# Fitting a minibinder to rubrerythrin

How can one helix satisfy a surface that is both oily and charged? This site on rubrerythrin from Bacillota mixes hydrophobic side chains, which favor burial, with acids and amides, which need polar partners once water is displaced. A 70-residue minibinder meets it with its second helix.

Target sequence: MTQEEYAAILKLAIANEADAYEFYKGVSERAADTVIQKMFSQLAAEEQGHQKLLAGFLAGNCTSLHFHESADYKISETVDKPKLSLSMKPADAIALAMKNEEEAMNMYADFANASADPGQKKIFQELSAMEKNHKTKLEEYYVNIAYAEVW

Starting binder: DEEEGEDDDDEEEEEIEEAARRLLELLEAYRRAIERAGGAPLWIAAFYRFLYRRALLKLILVRIRRRRRQ

Structure prediction before any mutation:
Amino acid sequence: MTQEEYAAILKLAIANEADAYEFYKGVSERAADTVIQKMFSQLAAEEQGHQKLLAGFLAGNCTSLHFHESADYKISETVDKPKLSLSMKPADAIALAMKNEEEAMNMYADFANASADPGQKKIFQELSAMEKNHKTKLEEYYVNIAYAEVW
Amino acid sequence: DEEEGEDDDDEEEEEIEEAARRLLELLEAYRRAIERAGGAPLWIAAFYRFLYRRALLKLILVRIRRRRRQ
Repeated sequence: MTQEEYAAILKLAIANEADAYEFYKGVSERAADTVIQKMFSQLAAEEQGHQKLLAGFLAGNCTSLHFHESADYKISETVDKPKLSLSMKPADAIALAMKNEEEAMNMYADFANASADPGQKKIFQELSAMEKNHKTKLEEYYVNIAYAEVW
Repeated sequence: DEEEGEDDDDEEEEEIEEAARRLLELLEAYRRAIERAGGAPLWIAAFYRFLYRRALLKLILVRIRRRRRQ
């Protein structure tokens, strides 16, 4: 992987965190349920924090990234990805979000496996762990909301 | 004796490139609809930009894998 490719990937990752922020914020602002509103507001804040952290890392303002890796419940792998819609139920919005985080987690793991440079490999492993943490948090929300709707 | 997935990577790259083209077309159509209708929610546009950039990232990954095999 060339240094130019590595920098381009990090810039795209930062832009994706910014767009994830806008998406989660928008879902939060449309949610009628206060619990759902807070869940997506917290996710939006986390994405914004990740955007700033990654931007600082790319600019050389910090020299390392570390995300404590959470357990993986593998719930998102059992759920079909719903279509984005303005009438989306809370459970469907969470399912869409956790499928997107699963895909991001797997994509960064693939970048790590494709990296020959140990430093770049470690950064992609940290990005994968970051997305896994989001995935796991959304899986916890999904279980609580989807099963409550059945009851 | 299985190949190292070279043919699968070529098909995957073509599928990802086509998906990226369709997402770019959808984003452009959405931009025009915003202009005609006086706006659509910014968070929907952000979602389609997110999908488009993910497709670009996957294209980079496929190209890196192909280069390492050569």

Every structure and outcome here is computed, and none comes from a binding measurement. Each design makes substitutions in the template, the best binder so far, and is compared with it.

## 1. What does Leu57Tyr do?

Predicted binding is weaker, so the starting binder remains the template. Leu57 rests against target Ile9, Leu12, Met107 and Phe111. Tyrosine keeps these partners and adds hydrogen bonds to target Asn16, Tyr108 and the Ala13 backbone. The contacts do not explain the loss, though the rigid ring may be awkward to accommodate.

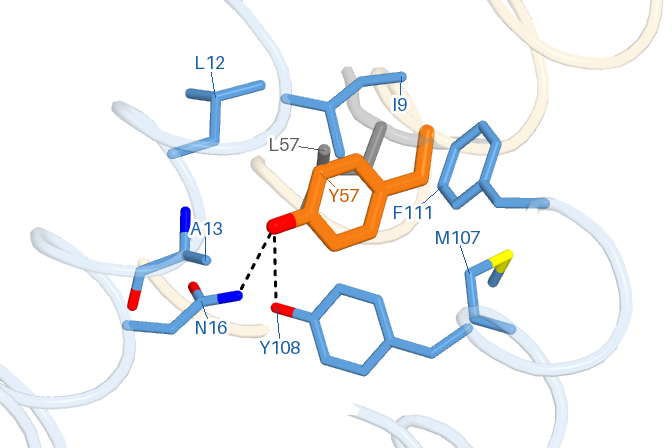
Leu57Tyr beside target Leu12, Asn16 and Tyr108, with the old side chain gray, the new one orange and target residues blue. In every panel, a dashed line is a polar contact in that particular model; the text follows the consensus of the predictions, so the two can differ.

## 2. How does Phe50Tyr/Arg54Leu fare?

It performs about the same in silico and is not kept. Tyr50 touches target Asn16 and Asn100, as phenylalanine does. Leu54 gives up arginine's salt bridge to target Glu103 and hydrogen bond to the Asn100 backbone, lying against Glu103 and Met107 instead. It also removes a positive charge near target Lys81, which may offset those losses.

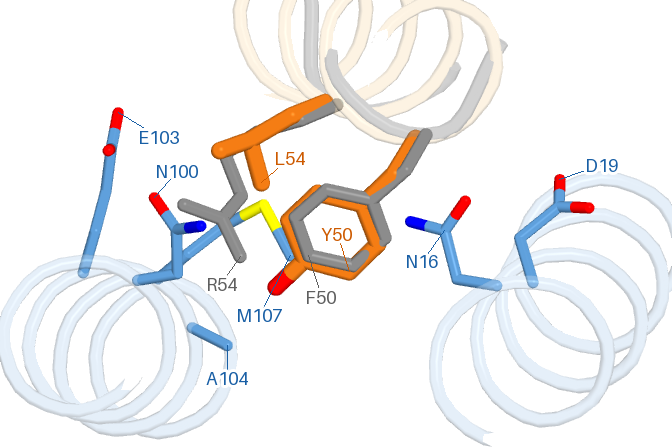
Phe50Tyr/Arg54Leu with target Asn16, Asn100, Glu103 and Met107.

## 3. What follows from Arg49Ala/Arg67Phe?

The pair is predicted to destabilize the complex severely, and the template stands. Arg49 and Arg67 form salt bridges with target Asp19 and Glu5, respectively. Neither replacement can do so, and no reliable binding pose emerges. Either loss could be responsible.

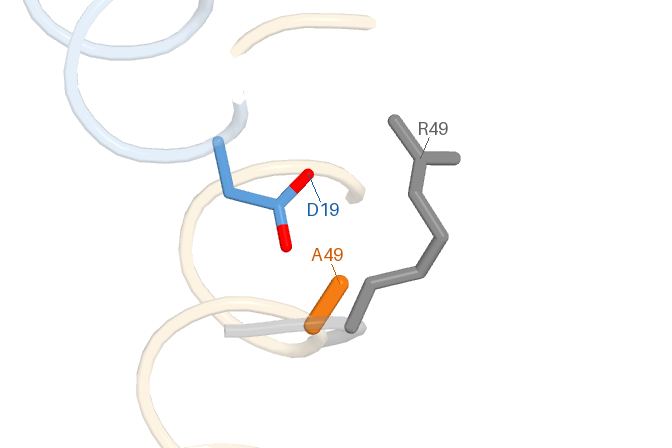
Arg49Ala beside target Asp19.

## 4. Where does Phe50Tyr/Leu57Lys lead?

The modelled interface improves, making this the new template. Lys57 retains leucine's hydrophobic partners and hydrogen-bonds to target Asn16 and Tyr108. Tyr50 trades contact with target Asn100 for Asp19 and Ala20, and makes backbone hydrogen bonds with Asn16 and Asp19.

Lysine's flexible hydrocarbon stem and polar tip may suit this mixed pocket better than the tyrosine of design 1. Neither substitution is tested alone, however, so the credit is shared.

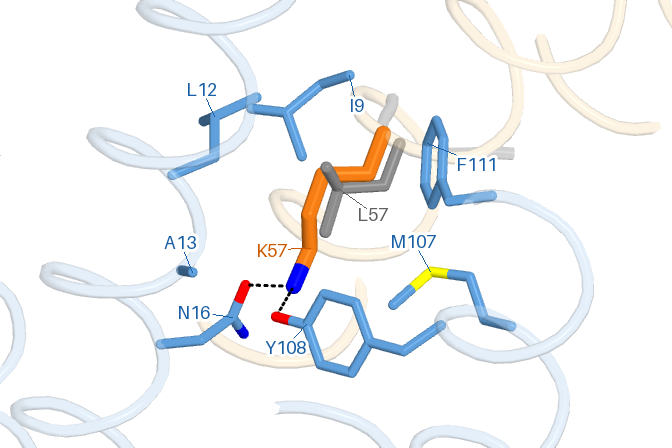
Leu57Lys among target Ile9, Leu12, Asn16, Met107, Tyr108 and Phe111.

## 5. What happens with Arg49His/Arg53Asn?

This design underperforms badly in silico and is dropped. Both template arginines pair with target Asp19, and Arg53 also lies against target Leu12 and Ala15. The shorter, largely uncharged replacements leave the binding pose uncertain, plausibly because the acid loses both positive partners.

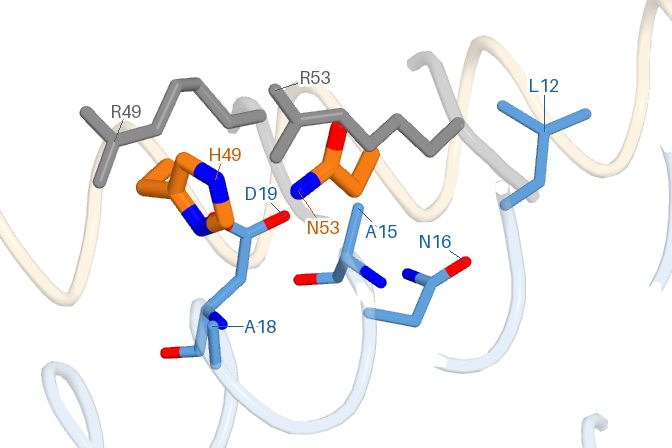
Arg49His/Arg53Asn laid onto the earlier pose, near target Leu12, Ala15 and Asp19.

## 6. What about Ala46Ile/Arg53Tyr?

Predicted binding is far weaker, so neither is kept. Ala46 sits against target Asp19 and Glu22, where branched isoleucine may be too bulky, and tyrosine cannot reproduce Arg53's salt bridge to Asp19. With no dependable pose, the cause stays unresolved.

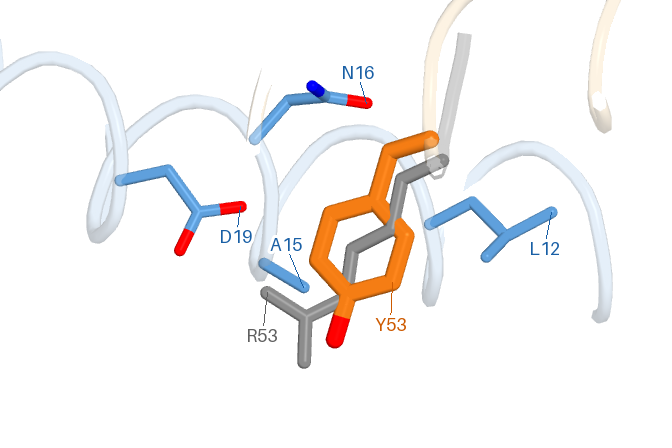
Arg53Tyr laid onto the earlier pose, near target Leu12, Ala15, Asn16 and Asp19.

## 7. How does Trp43Met/Arg53Asn compare?

Predicted binding is essentially unchanged, as is the template. Met43 preserves tryptophan's contacts with target Phe23, Gly26, Val27 and Arg30 but misses Leu84. Asn53 keeps only target Leu12, while binder Arg49 adds packing against Asp19. The salt bridge from position 53 thus seems dispensable here, with Arg49 present.

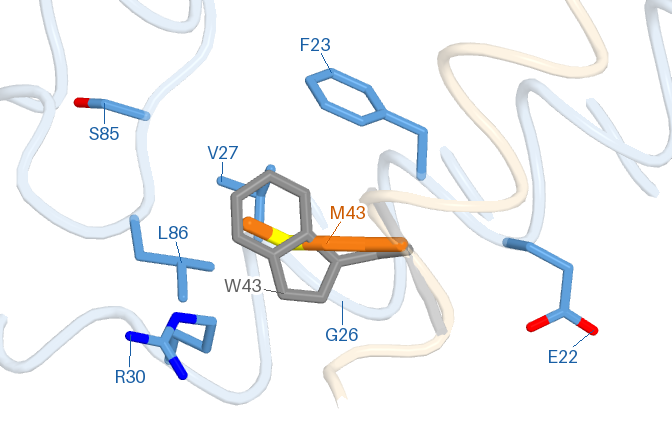
Trp43Met against target Phe23, Gly26, Val27 and Arg30.

## 8. What does Phe47Tyr/Arg68Tyr do?

The modelled interface holds about level, and the template stays. Tyr47 keeps phenylalanine's hydrophobic partners, target Phe23, Leu84 and Leu96, while losing Asn100. Arg68 touches target Ala114 and hydrogen-bonds to its backbone, whereas Tyr68 merely grazes target Met1. That bond near the helix end appears to matter little.

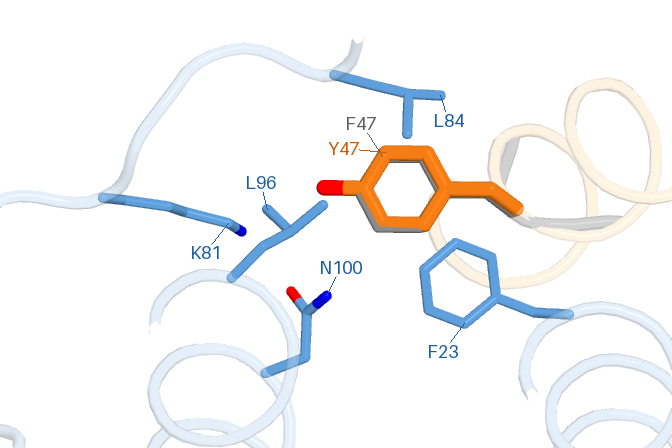
Phe47Tyr with target Phe23, Leu84, Leu96 and Asn100.

## 9. What comes of Ala46Tyr/Leu61Trp?

Together they are predicted to diminish binding and are discarded. Tyr46 keeps target Glu22 but loses Asp19. Trp61 keeps target Phe111 and exchanges Asp110 for Met1 and Ala114. Farther off, binder Trp43 loses target Leu84, and binder Arg54 stops packing against Glu103. One or both large rings may shift how the helix sits.

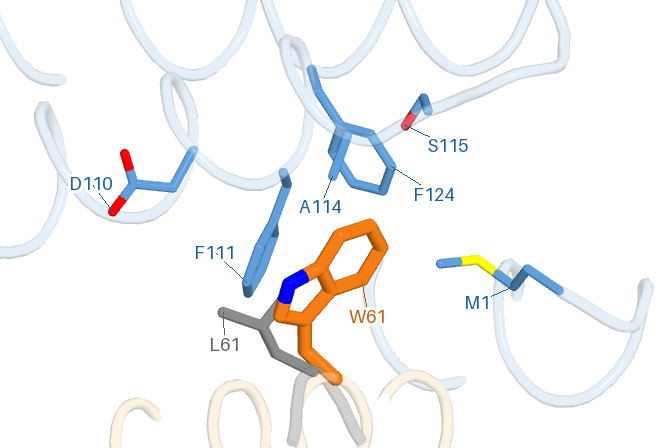
Leu61Trp near target Met1, Asp110, Phe111 and Ala114.

## 10. How does Ile44Gln/Arg65Asn fare?

In silico it roughly matches the template, which is retained. Gln44 touches target Leu84 and Leu86 just as isoleucine does. Asn65 forfeits arginine's salt bridge to target Asp110 and only brushes Ala114. Binder Arg49 gains a salt bridge to target Glu22, which may compensate.

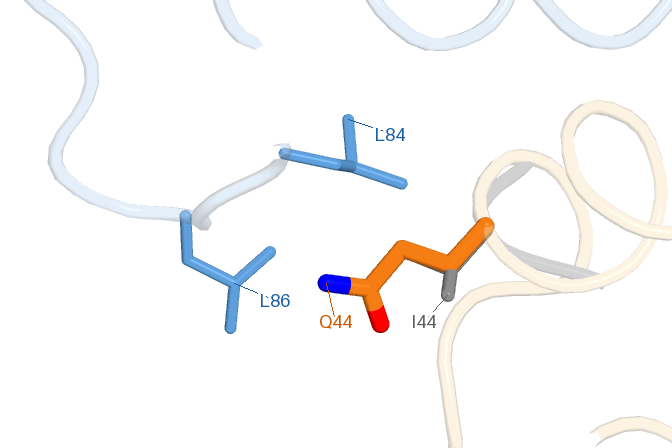
Ile44Gln beside target Leu84 and Leu86.

## 11. What happens with Arg54Met?

Predicted binding barely moves, so Arg54 stays. Methionine loses the salt bridge to target Glu103 and the bond to the Asn100 backbone, but lies along Glu103, Ala104 and Met107 and carries no charge to oppose Lys81. As in design 2, hydrophobic contact and relief from repulsion seem to balance arginine's polar bonds.

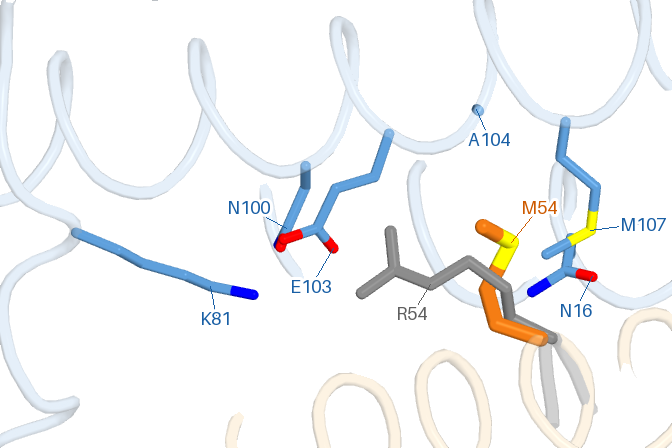
Arg54Met with target Lys81, Asn100, Glu103, Ala104 and Met107.

## 12. Where does Lys58Gln lead?

This substitution is predicted to stabilize the complex and enters the template. Lys58 hardly reaches target Met107, whereas glutamine settles against it. Binder Trp43 gains target Leu86, although binder Ile64 and Arg65 lose packing against Glu5 and Asp110. A neutral amide may sit more comfortably than a charge beside methionine.

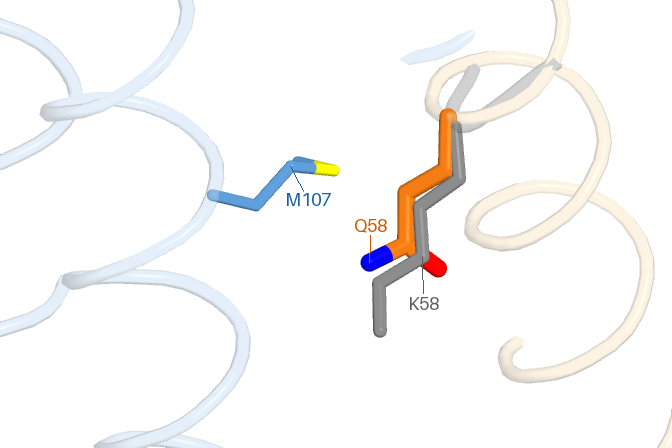
Lys58Gln beside target Met107.

## 13. What follows from Ala40Asp/Arg49His?

The modelled interface deteriorates sharply, and the pair is set aside. Ala40 lies in a binder loop with no lasting target contact, while Arg49 pairs with target Asp19. The design has no trustworthy pose. Losing that salt bridge is a likely cause, though the added acid could contribute.

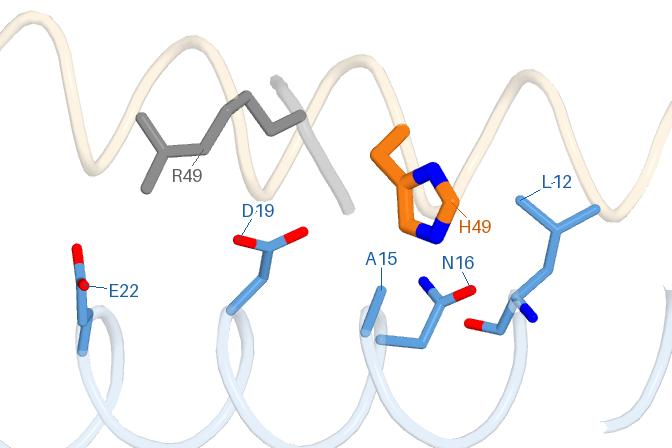
Arg49His laid onto the earlier pose, near target Asp19 and Glu22.

## 14. What does Arg49His do alone?

Predicted binding is much weaker, and the template keeps Arg49. Again no reliable pose appears, so this substitution could by itself account for designs 5 and 13. Histidine is shorter and mostly neutral, probably a poor partner for target Asp19 even with binder Arg53 available.

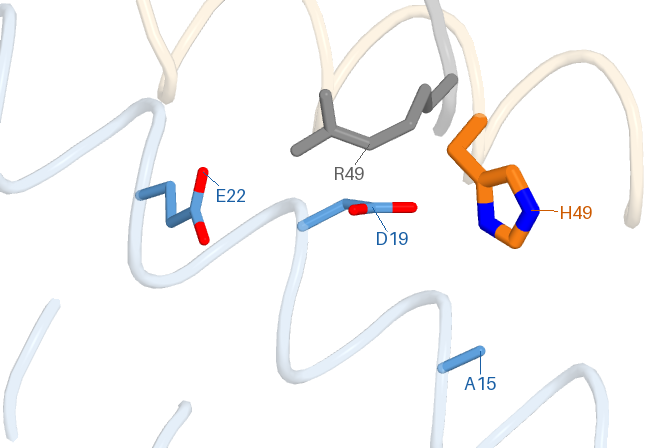
Arg49His laid onto the earlier pose, beside target Ala15, Asp19 and Glu22.

## 15. How does Leu42Lys/Arg53Asn compare?

It outperforms the template in silico and replaces it. Leu42 has no steady target contact, while Lys42 just reaches target Glu22. Asn53 keeps target Leu12 but relinquishes Ala15 and the Asp19 salt bridge. Binder Arg49 adds packing against Asp19, and binder Trp43 gains target Met88.

Moving positive charge from beside Arg49 toward Glu22 may help. Arg53Asn also appears in the level result of design 7, but neither substitution is isolated.

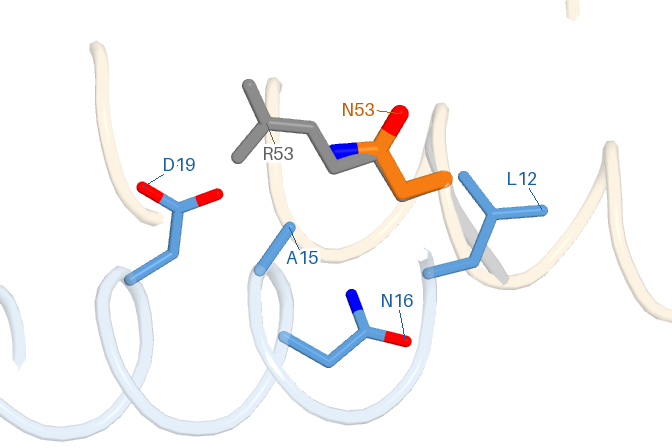
Arg53Asn with target Leu12, Ala15, Asn16 and Asp19.

## 16. What about Arg49His/Arg54Met?

The combination is predicted to diminish binding and is not adopted. This time a pose persists, with His49 touching and hydrogen-bonding to target Asp19 in place of a salt bridge. Met54 again trades arginine's polar bonds for packing along target Glu103, Ala104 and Met107. Since Arg54Met alone has little effect on an earlier template, histidine is the likelier liability.

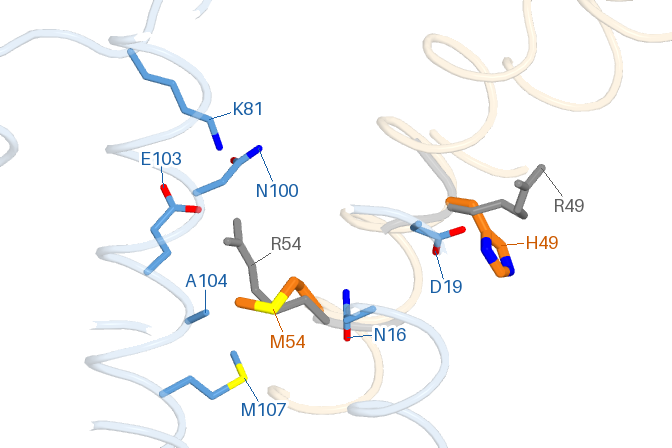
Arg49His/Arg54Met with target Asp19, Glu103, Ala104 and Met107.

## 17. What comes of Ala40Asp/Trp43Met?

This design underperforms by a wide margin in silico, leaving the template in place. Asp40, like alanine, makes no stable target contact. Met43 holds target Phe23, Gly26, Val27 and Arg30 but loses tryptophan's reach to Leu84, Leu86 and Met88. Methionine is tolerated in design 7, so either that wider reach now matters or aspartate does harm the contacts do not reveal.

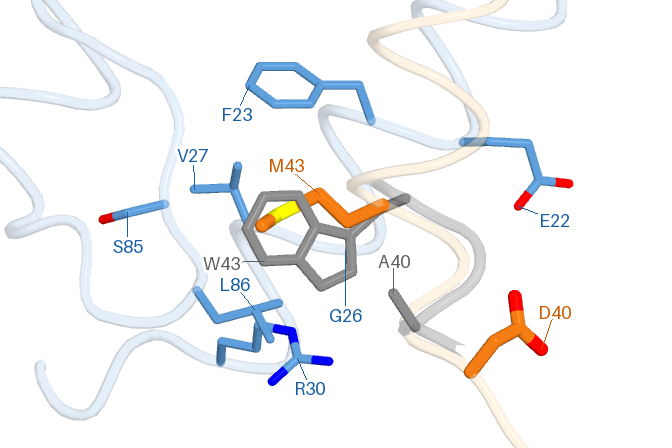
Ala40Asp/Trp43Met, with target Phe23, Val27, Arg30 and Leu86.

## Which design is best overall?

Design 15, carrying Leu42Lys/Phe50Tyr/Arg53Asn/Leu57Lys/Lys58Gln, has a confidently modelled interface and far stronger predicted binding than the starting binder.

Final binder: DEEEGEDDDDEEEEEIEEAARRLLELLEAYRRAIERAGGAPKWIAAFYRYLYNRALKQLILVRIRRRRRQ

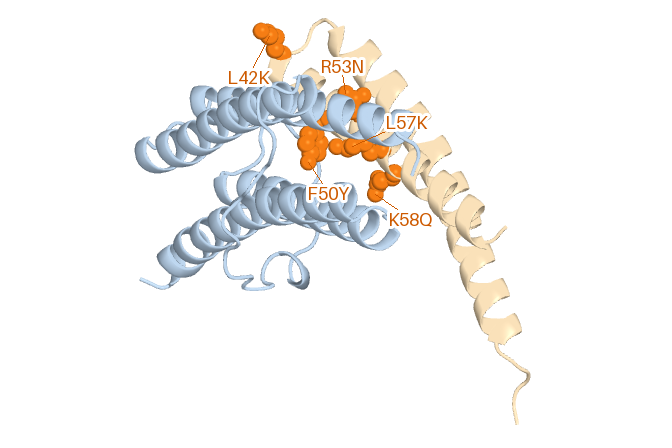
The final complex, with the target pale blue, the binder pale orange and side chains that differ from the start as orange spheres.

## What does this target want from a binder?

The predictions most clearly favor arginine at binder position 49, paired with target Asp19. Every design replacing it fares worse. They also favor broad hydrophobic cover at one end of the helix, with Trp43 spanning target Phe23, Val27 and the Leu84 to Met88 loop, and an aromatic ring at 47 against Phe23, Leu84 and Leu96.

Farther along, the favored combination is Tyr50 beside target Asn16 and Lys57, whose stem meets hydrophobic residues while it bonds to Asn16 and Tyr108. Neutral Gln58 suits target Met107, and Lys42 with Asn53 is favored as a pair. Position 54 accepts arginine or a hydrophobic chain, and 44, 65 and 68 appear tolerant.

The predictions argue against tyrosine at 57, despite its added hydrogen bonds. More tentatively, because these come only in pairs, they disfavor bulk at 46 or 61, tyrosine at 53, aspartate at 40, and giving up Arg67's salt bridge to target Glu5.